Biochemist: The target is a META domain-containing protein from Rhodobacterales: MKYLICAAALVTLFSGCKKDETVRAYGGGDATWKLVELNGTTFAADATIAFPEKGKITGTGPCNEFASTIEVPYPWFKAGQIQSSRKACPALAAETAYFRALTDATLVEVSDQVMILSNTDGLSLVFKALEQ

The starting binder is: GVEELKEYFSEEEVEMFKKVLSEEDLRELVKYRKKLTKANTKEFKVILRLAKRGRISRKYARRNLRGLIEQVAAQ

A model of the two together, with the target as the first chain:
């Protein structure tokens, strides 16, 4: 009984202090990231991603700002449903490809100023850290 | 034995398995090696690379590798 009492008291006092194990804690939170390559091809349009808070993804596609979620631990990646405005612009096809690729990514690696999203089916997104 | 993992992994990767995995986990990986695919070996290789570079701890890598071995075994 004493272990249950102590555990319950600790959980109630610190339930909101869960450790961040996502990519954010492993360098992802240190920058806003600009997409520079998609599947080995230069991505000419402006596209970004950031991890501003635990469990949150924000960014910009070529046409729209977007938000999503991330709850899986590093080095795993799983973007929740992407929520974006619905502006059209000349680069909308590139934006669609970017959002689709984010949805399909299952792995993330961060090394210095480079972040790579990938999966086991040949997907690759290469990001560079934006300067401060 | 463990040398049979070289059908799927480089010599360096096999040495990293020896450093990170318990003997029991290593035997399980060898036991189920023929269920390995290109897709799931990529997942192992990402974890090993991060552990080798010091981006994740050896304990954290072992936890993730054990989970992957269990997934392979369950196929």
């Amino acid at each position: 009984m004493k272990y249950l009492i102590c555990a319950a008291a600790l959980v109630t006092l610190f339930s909101g202090c869960k450790k961040d194990e996502t990519v954010r804690a492993y360098g992802g939170g240190d920058a806003t990231w600009k997409l520079v390559e998609l599947n080995g091809t230069t991505f000419a349009a402006d596209a970004t991603i950031a991890f501003p808070e635990k469990g949150k993804i924000t960014g910009t596609g070529p046409c729209n700002e977007f938000a999503s979620t991330i709850e899986v631990p590093y080095p795993w990646f799983k973007a929740g449903q992407i929520q974006s405005s619905r502006k059209a612009c000349p680069a909308l096809a590139a934006e669609t490809a970017y959002f689709r690729a984010l949805t399909d990514a299952t792995l993330v690696e961060v090394s210095d100023q480079v972040m790579i999203l990938s999966n086991t089916d040949g997907l690759s997104l290469v990001f560079k850290a934006l300067e401060q | 034995g463990v040398e049979e993992l070289k059908e799927y992994f480089s010599e360096e990767e096999v040495e990293m398995f020896k450093k990170v995995l318990s003997e029991e986990d290593l035997r399980e990986l060898v036991k189920y090696r023929k269920k390995l695919t290109k897709a799931n070996t990529k997942e192992f290789k990402v974890i090993l690379r991060l552990a080798k570079r010091g981006r994740i701890s050896r304990k954290y890598a072992r936890r993730n590798l054990r989970g992957l071995i269990e997934q392979v075994a369950a196929q």

Structural biologist: Every structure and binding outcome here comes from computation, not measurement.

Biochemist: The first mutant combines M16->V and N64->L. The binder's M16, in helix 2, has no steady target contact, while its N64, in helix 5, hydrogen-bonds to the target's W76. Is binding predicted to stay intact?

Structural biologist: Yes, and it improves, so this becomes the parent, the design to beat. L64 rests against W76, V16 makes no steady contact, and the binder's E43 loses touch with the target's T120. Leucine may suit the greasy indole ring, but the credit can't be divided between the replacements.

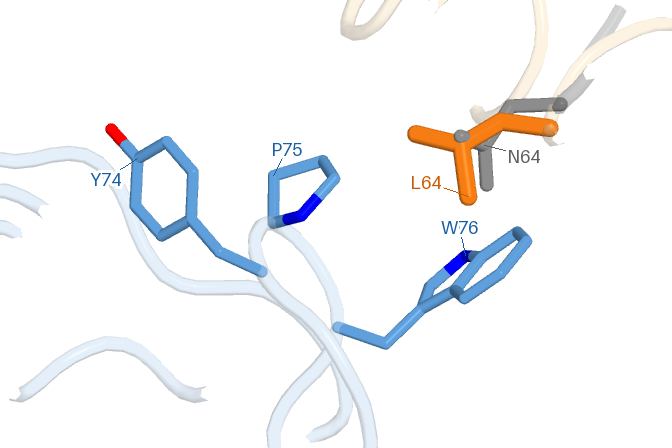
N64->L beside the target's Y74, P75 and W76, with the old side chain gray, the new one orange and target residues blue. Throughout, dashed lines are the polar contacts of just the one model drawn; some don't hold up in repeat predictions, and the text doesn't count them.

Biochemist: Q71, in helix 5, has no lasting contact. How would Q71->M change modelled engagement?

Structural biologist: It strengthens engagement and is carried forward. M71 has no lasting contact either, but the binder's E43 gains a hydrogen bond to the target's W76, so the effect may be indirect.

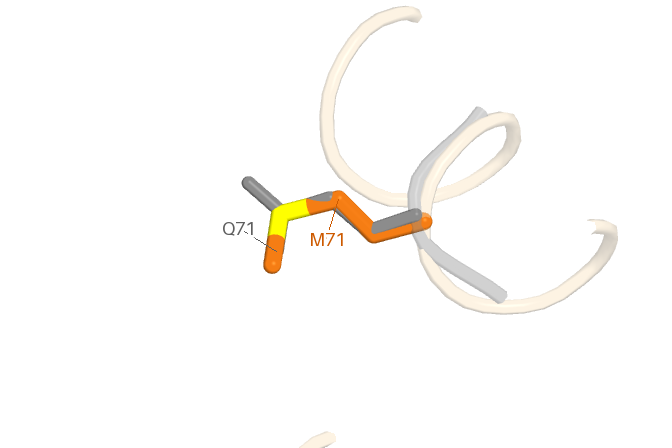
Q71->M, with no target residue close enough to draw.

Biochemist: I47, in helix 4, lies against the target's P75 and W76. Does I47->K strengthen predicted binding?

Structural biologist: No, it gets far weaker. The binder sits differently, with K47 against the target's L107. The proline and tryptophan rings probably make poor company for a charge.

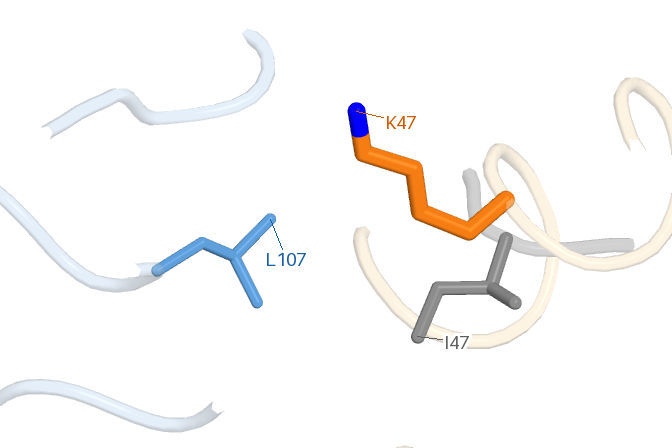
I47->K near the target's L107, with the old binder laid onto the new pose.

Biochemist: L64 touches the target's W76. Is L64->I expected to enhance or reduce affinity?

Structural biologist: It is expected to reduce it sharply, and no reliable pose emerges. Both residues are hydrophobic, so shape may matter: isoleucine branches close to the backbone and could fit the helix less well.

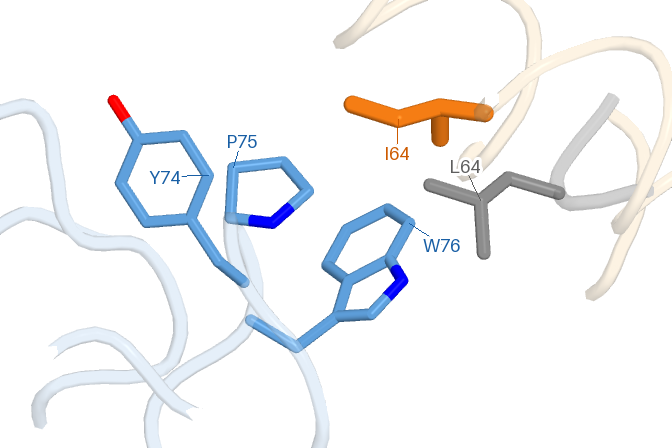
L64->I beside the target's Y74, P75 and W76.

Biochemist: What's the predicted outcome of L36->I with I47->V? L36 is a loop residue without steady contact, and I47 meets the target's P75 and W76.

Structural biologist: An improvement, giving a new parent. I36 makes no steady contact, and V47 keeps W76 but leaves P75. The binder's E43 trades its hydrogen bond with W76 for packing, and its R55 gains a hydrogen bond to the backbone of the target's V110. A smaller side chain may let the surfaces settle together, though neither replacement is isolated.

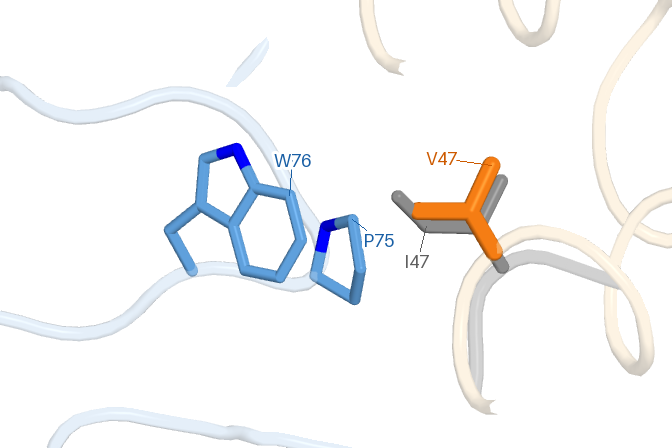
I47->V beside the target's P75 and W76.

Biochemist: A39, in helix 4, sits against the target's T120. Is A39->N likely to make the binder stickier?

Structural biologist: No, it is predicted to be much less sticky, even though N39 keeps the contact and adds a hydrogen bond to T120. Perhaps there is too little room for the amide.

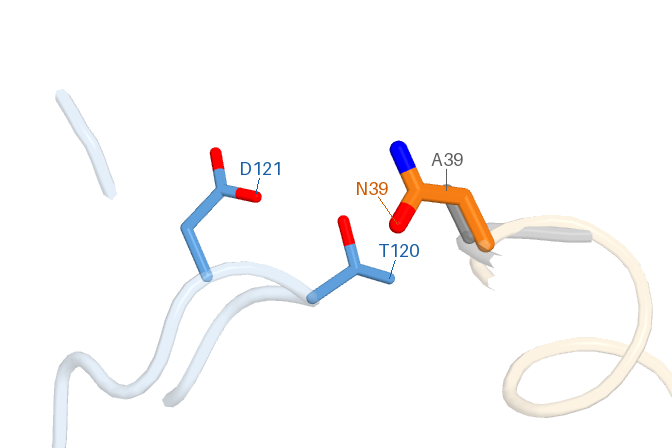
A39->N beside the target's T120 and D121.

Biochemist: E4 in helix 1 and D25 in helix 3 have no steady contacts. Do E4->A and D25->E leave predicted binding intact?

Structural biologist: Yes, essentially untouched, and the parent stays. Neither new residue engages the target, which probably explains it.

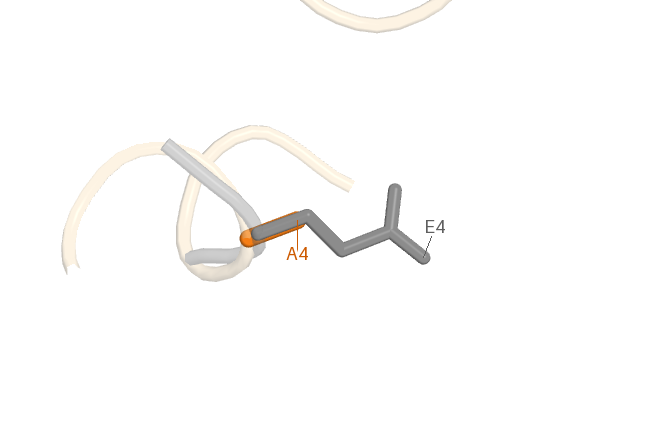
E4->A, with no target residue near enough to show.

Biochemist: L50, in helix 4, nestles against the target's Y74 and P75. How would L50->A change engagement?

Structural biologist: Modelled engagement weakens greatly, with no dependable pose. A methyl group presumably can't cover those rings as leucine does.

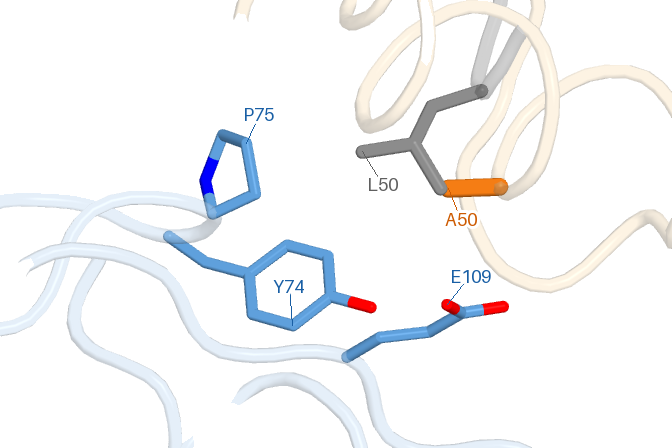
L50->A beside the target's Y74, P75 and E109.

Biochemist: Back at A39, against the target's T120, does A39->V strengthen binding?

Structural biologist: No, predicted binding gets far weaker, although V39 still touches T120. Polar and nonpolar replacements both lose here, suggesting that size is the problem.

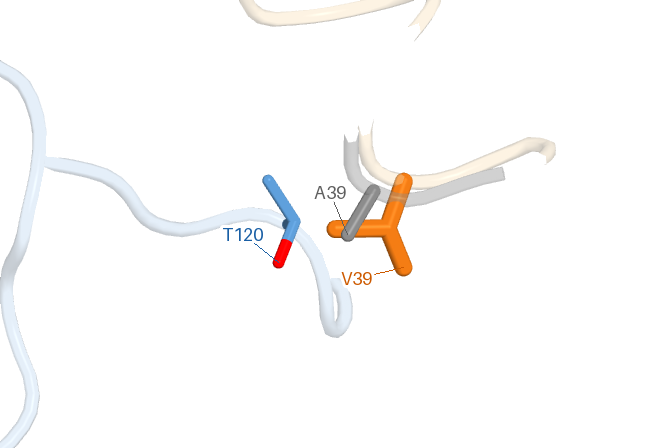
A39->V beside the target's T120.

Biochemist: Y60, in helix 5, leans on the target's E21 and Y26 and hydrogen-bonds to the backbone of its Y74. Is Y60->M expected to raise or lower affinity?

Structural biologist: Expected to lower it greatly, leaving the pose uncertain. Methionine lacks both the flat ring and the hydroxyl, and either loss could matter.

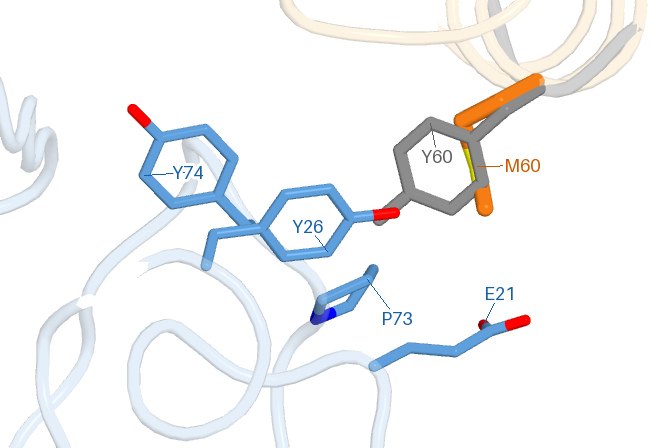
Y60->M laid onto the parent's pose, near the target's E21, Y26, P73 and Y74.

Biochemist: V47 contacts the target's W76. What's the computed outcome of V47->A?

Structural biologist: A large reduction, with no convincing placement. Isoleucine and valine both reach W76, whereas alanine is probably too short.

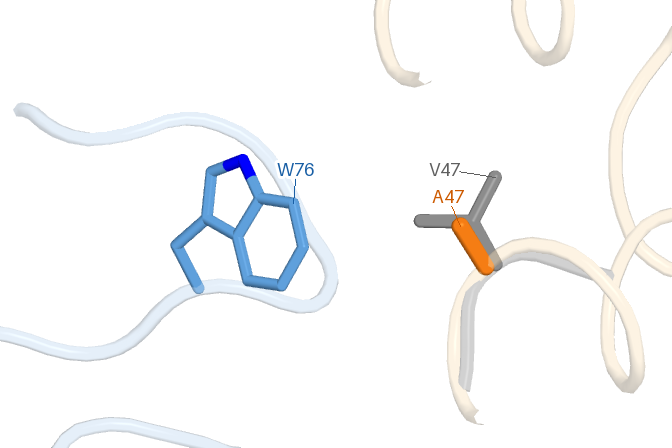
V47->A laid onto the parent's pose, near the target's W76.

Biochemist: A39 meets the target's T120, and V47 its W76. Are A39->D and V47->I together likely to make the binder stickier?

Structural biologist: No, far less sticky in the prediction, and the pose is unresolved. Earlier parents carry I47, so I suspect D39, which adds bulk and a negative charge near the target's D121. The pair can't prove that.

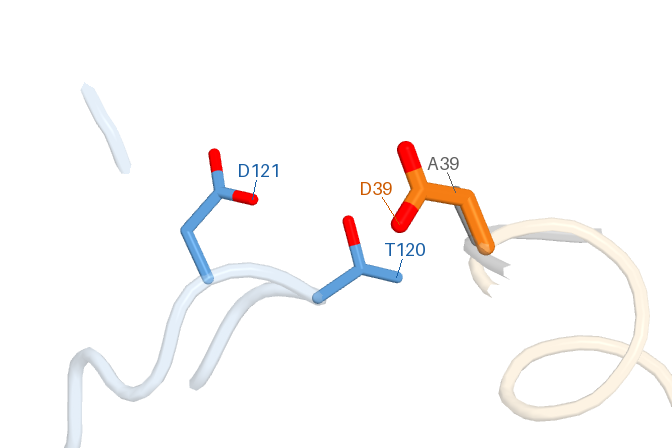
A39->D beside the target's T120 and D121.

Biochemist: E43, in helix 4, rests on the target's W76, and L64 now only grazes the target loop from P73 to W76. Do E43->I and L64->Y leave binding intact?

Structural biologist: No, predicted binding is badly impaired, without a trustworthy pose. Tyrosine may crowd the loop, or isoleucine may sit poorly against W76.

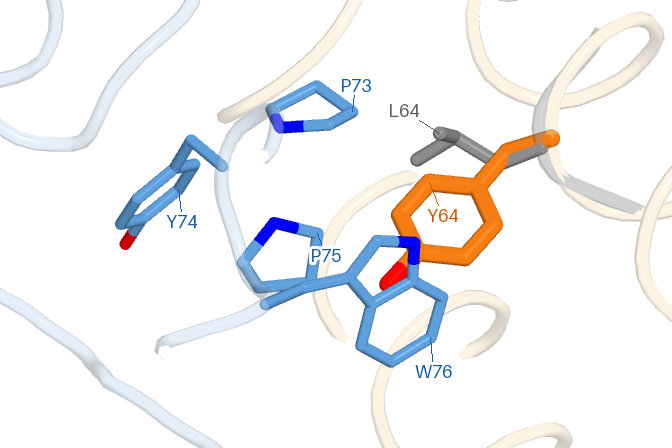
L64->Y laid onto the parent's pose, near the target's P73, Y74, P75 and W76.

Biochemist: The binder's loop residue I56 touches the target's Y26 and Y74, and L68, in helix 5, touches its W76. How would I56->L with L68->Q change engagement?

Structural biologist: It weakens modelled engagement severely, and no clear pose remains. Glutamine puts a polar group against the indole, while leucine reshapes the contact with the tyrosines. Either could be responsible.

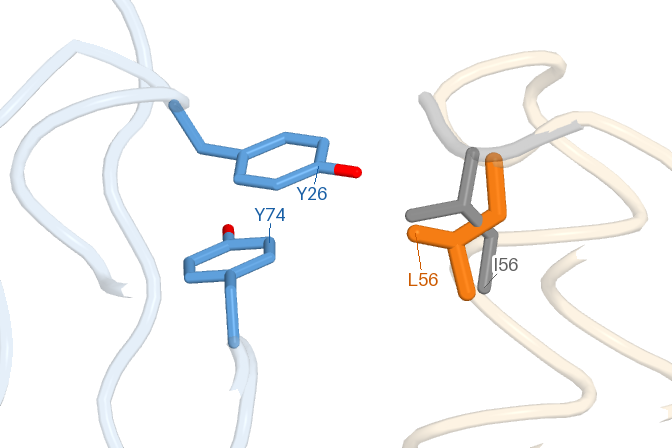
I56->L laid onto the parent's pose, near the target's Y26 and Y74.

Biochemist: E43 and L68 both lie against the target's W76. Do E43->R and L68->F strengthen binding?

Structural biologist: No, it is predicted to get far weaker. The binder adopts another pose, where R43 forms a salt bridge with the target's E109 and F68 touches its E109 and S111. Those contacts apparently don't compensate for leaving W76.

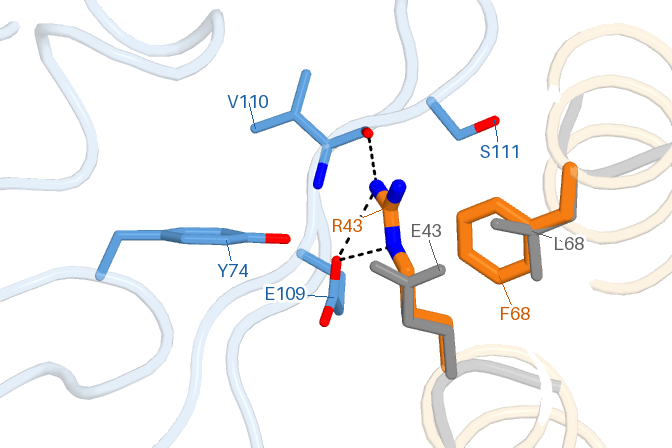
E43->R and L68->F near the target's Y74, E109, V110 and S111, with the old binder laid onto the new pose.

Biochemist: L50 covers the target's Y74 and P75, while L64 brushes the same loop. Are L50->D and L64->T expected to enhance or reduce affinity?

Structural biologist: Expected to reduce it heavily, with no reliable pose. Aspartate would bring a charge against nonpolar rings, and threonine branches like isoleucine. Both fit the earlier losses at these positions, though their shares are unknown.

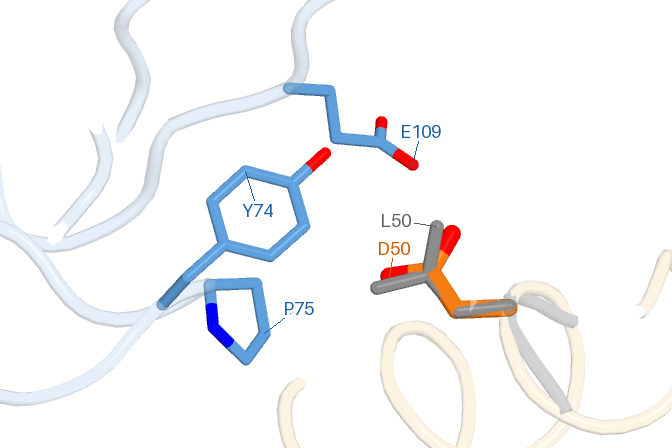
L50->D laid onto the parent's pose, near the target's Y74, P75 and E109.

Biochemist: K42, in helix 4, contacts the target's T120, and E43 its W76. What's the predicted outcome of K42->E with E43->R?

Structural biologist: A large reduction, again without a settled pose. The binder's net charge is unchanged, so placement probably matters. E42 might be repelled by the target's D121, and arginine might not fit beside W76.

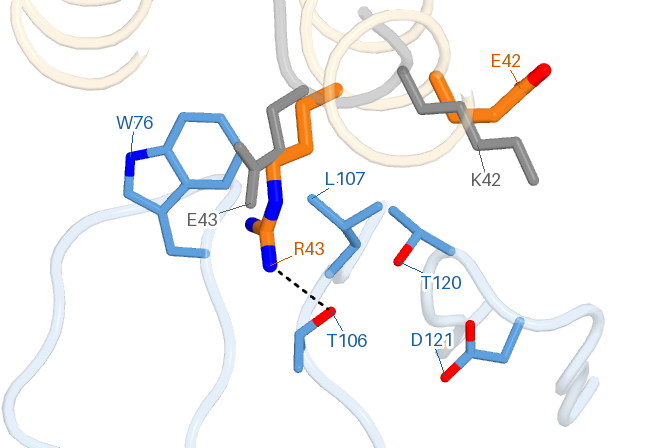
K42->E and E43->R near the target's W76, T106, L107, T120 and D121.

Biochemist: Which design comes out best overall?

Structural biologist: The parent carrying M16->V, L36->I, I47->V, N64->L and Q71->M. It has a confidently modelled interface and is predicted to bind far better than the start: GVEELKEYFSEEEVEVFKKVLSEEDLRELVKYRKKITKANTKEFKVVLRLAKRGRISRKYARRLLRGLIEMVAAQ

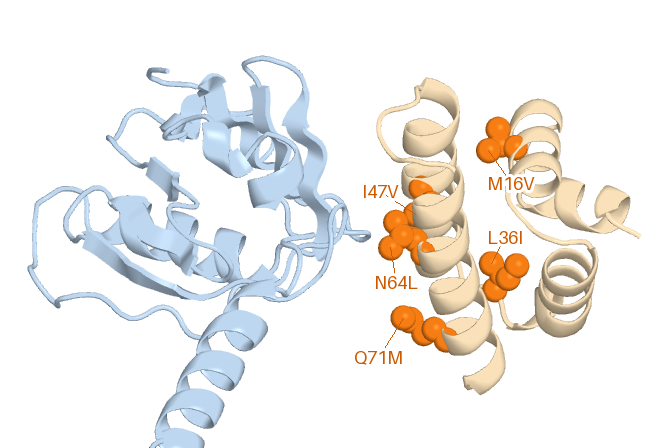
The whole final complex, with the target pale blue, the binder pale orange and side chains that differ from the start as orange spheres.

Biochemist: So what does this target want from a binder?

Structural biologist: The predictions favor well-fitted hydrophobic cover for the target's Y74, P75 and W76, supplied by the binder's V46, L50, I56, L68 and valine or isoleucine at 47. They favor leucine at 64, tyrosine at 60 for its ring and hydrogen bond, and little alanine at 39, facing the target's T120.

Around that core, the binder's K42 rests on the target's T120 and its E43 on W76. The binder's R49 and R63 form salt bridges with the target's E109 and E21, and its R55 bonds to the backbone of the target's V110, though these arginines are never varied.

The predictions argue against enlarging 39, cutting 47 or 50 to alanine, putting lysine at 47 or isoleucine at 64, and swapping Y60 for methionine. Replacements at 42, 43, 56 and 68 also lose, but only in pairs, so those warnings are less certain.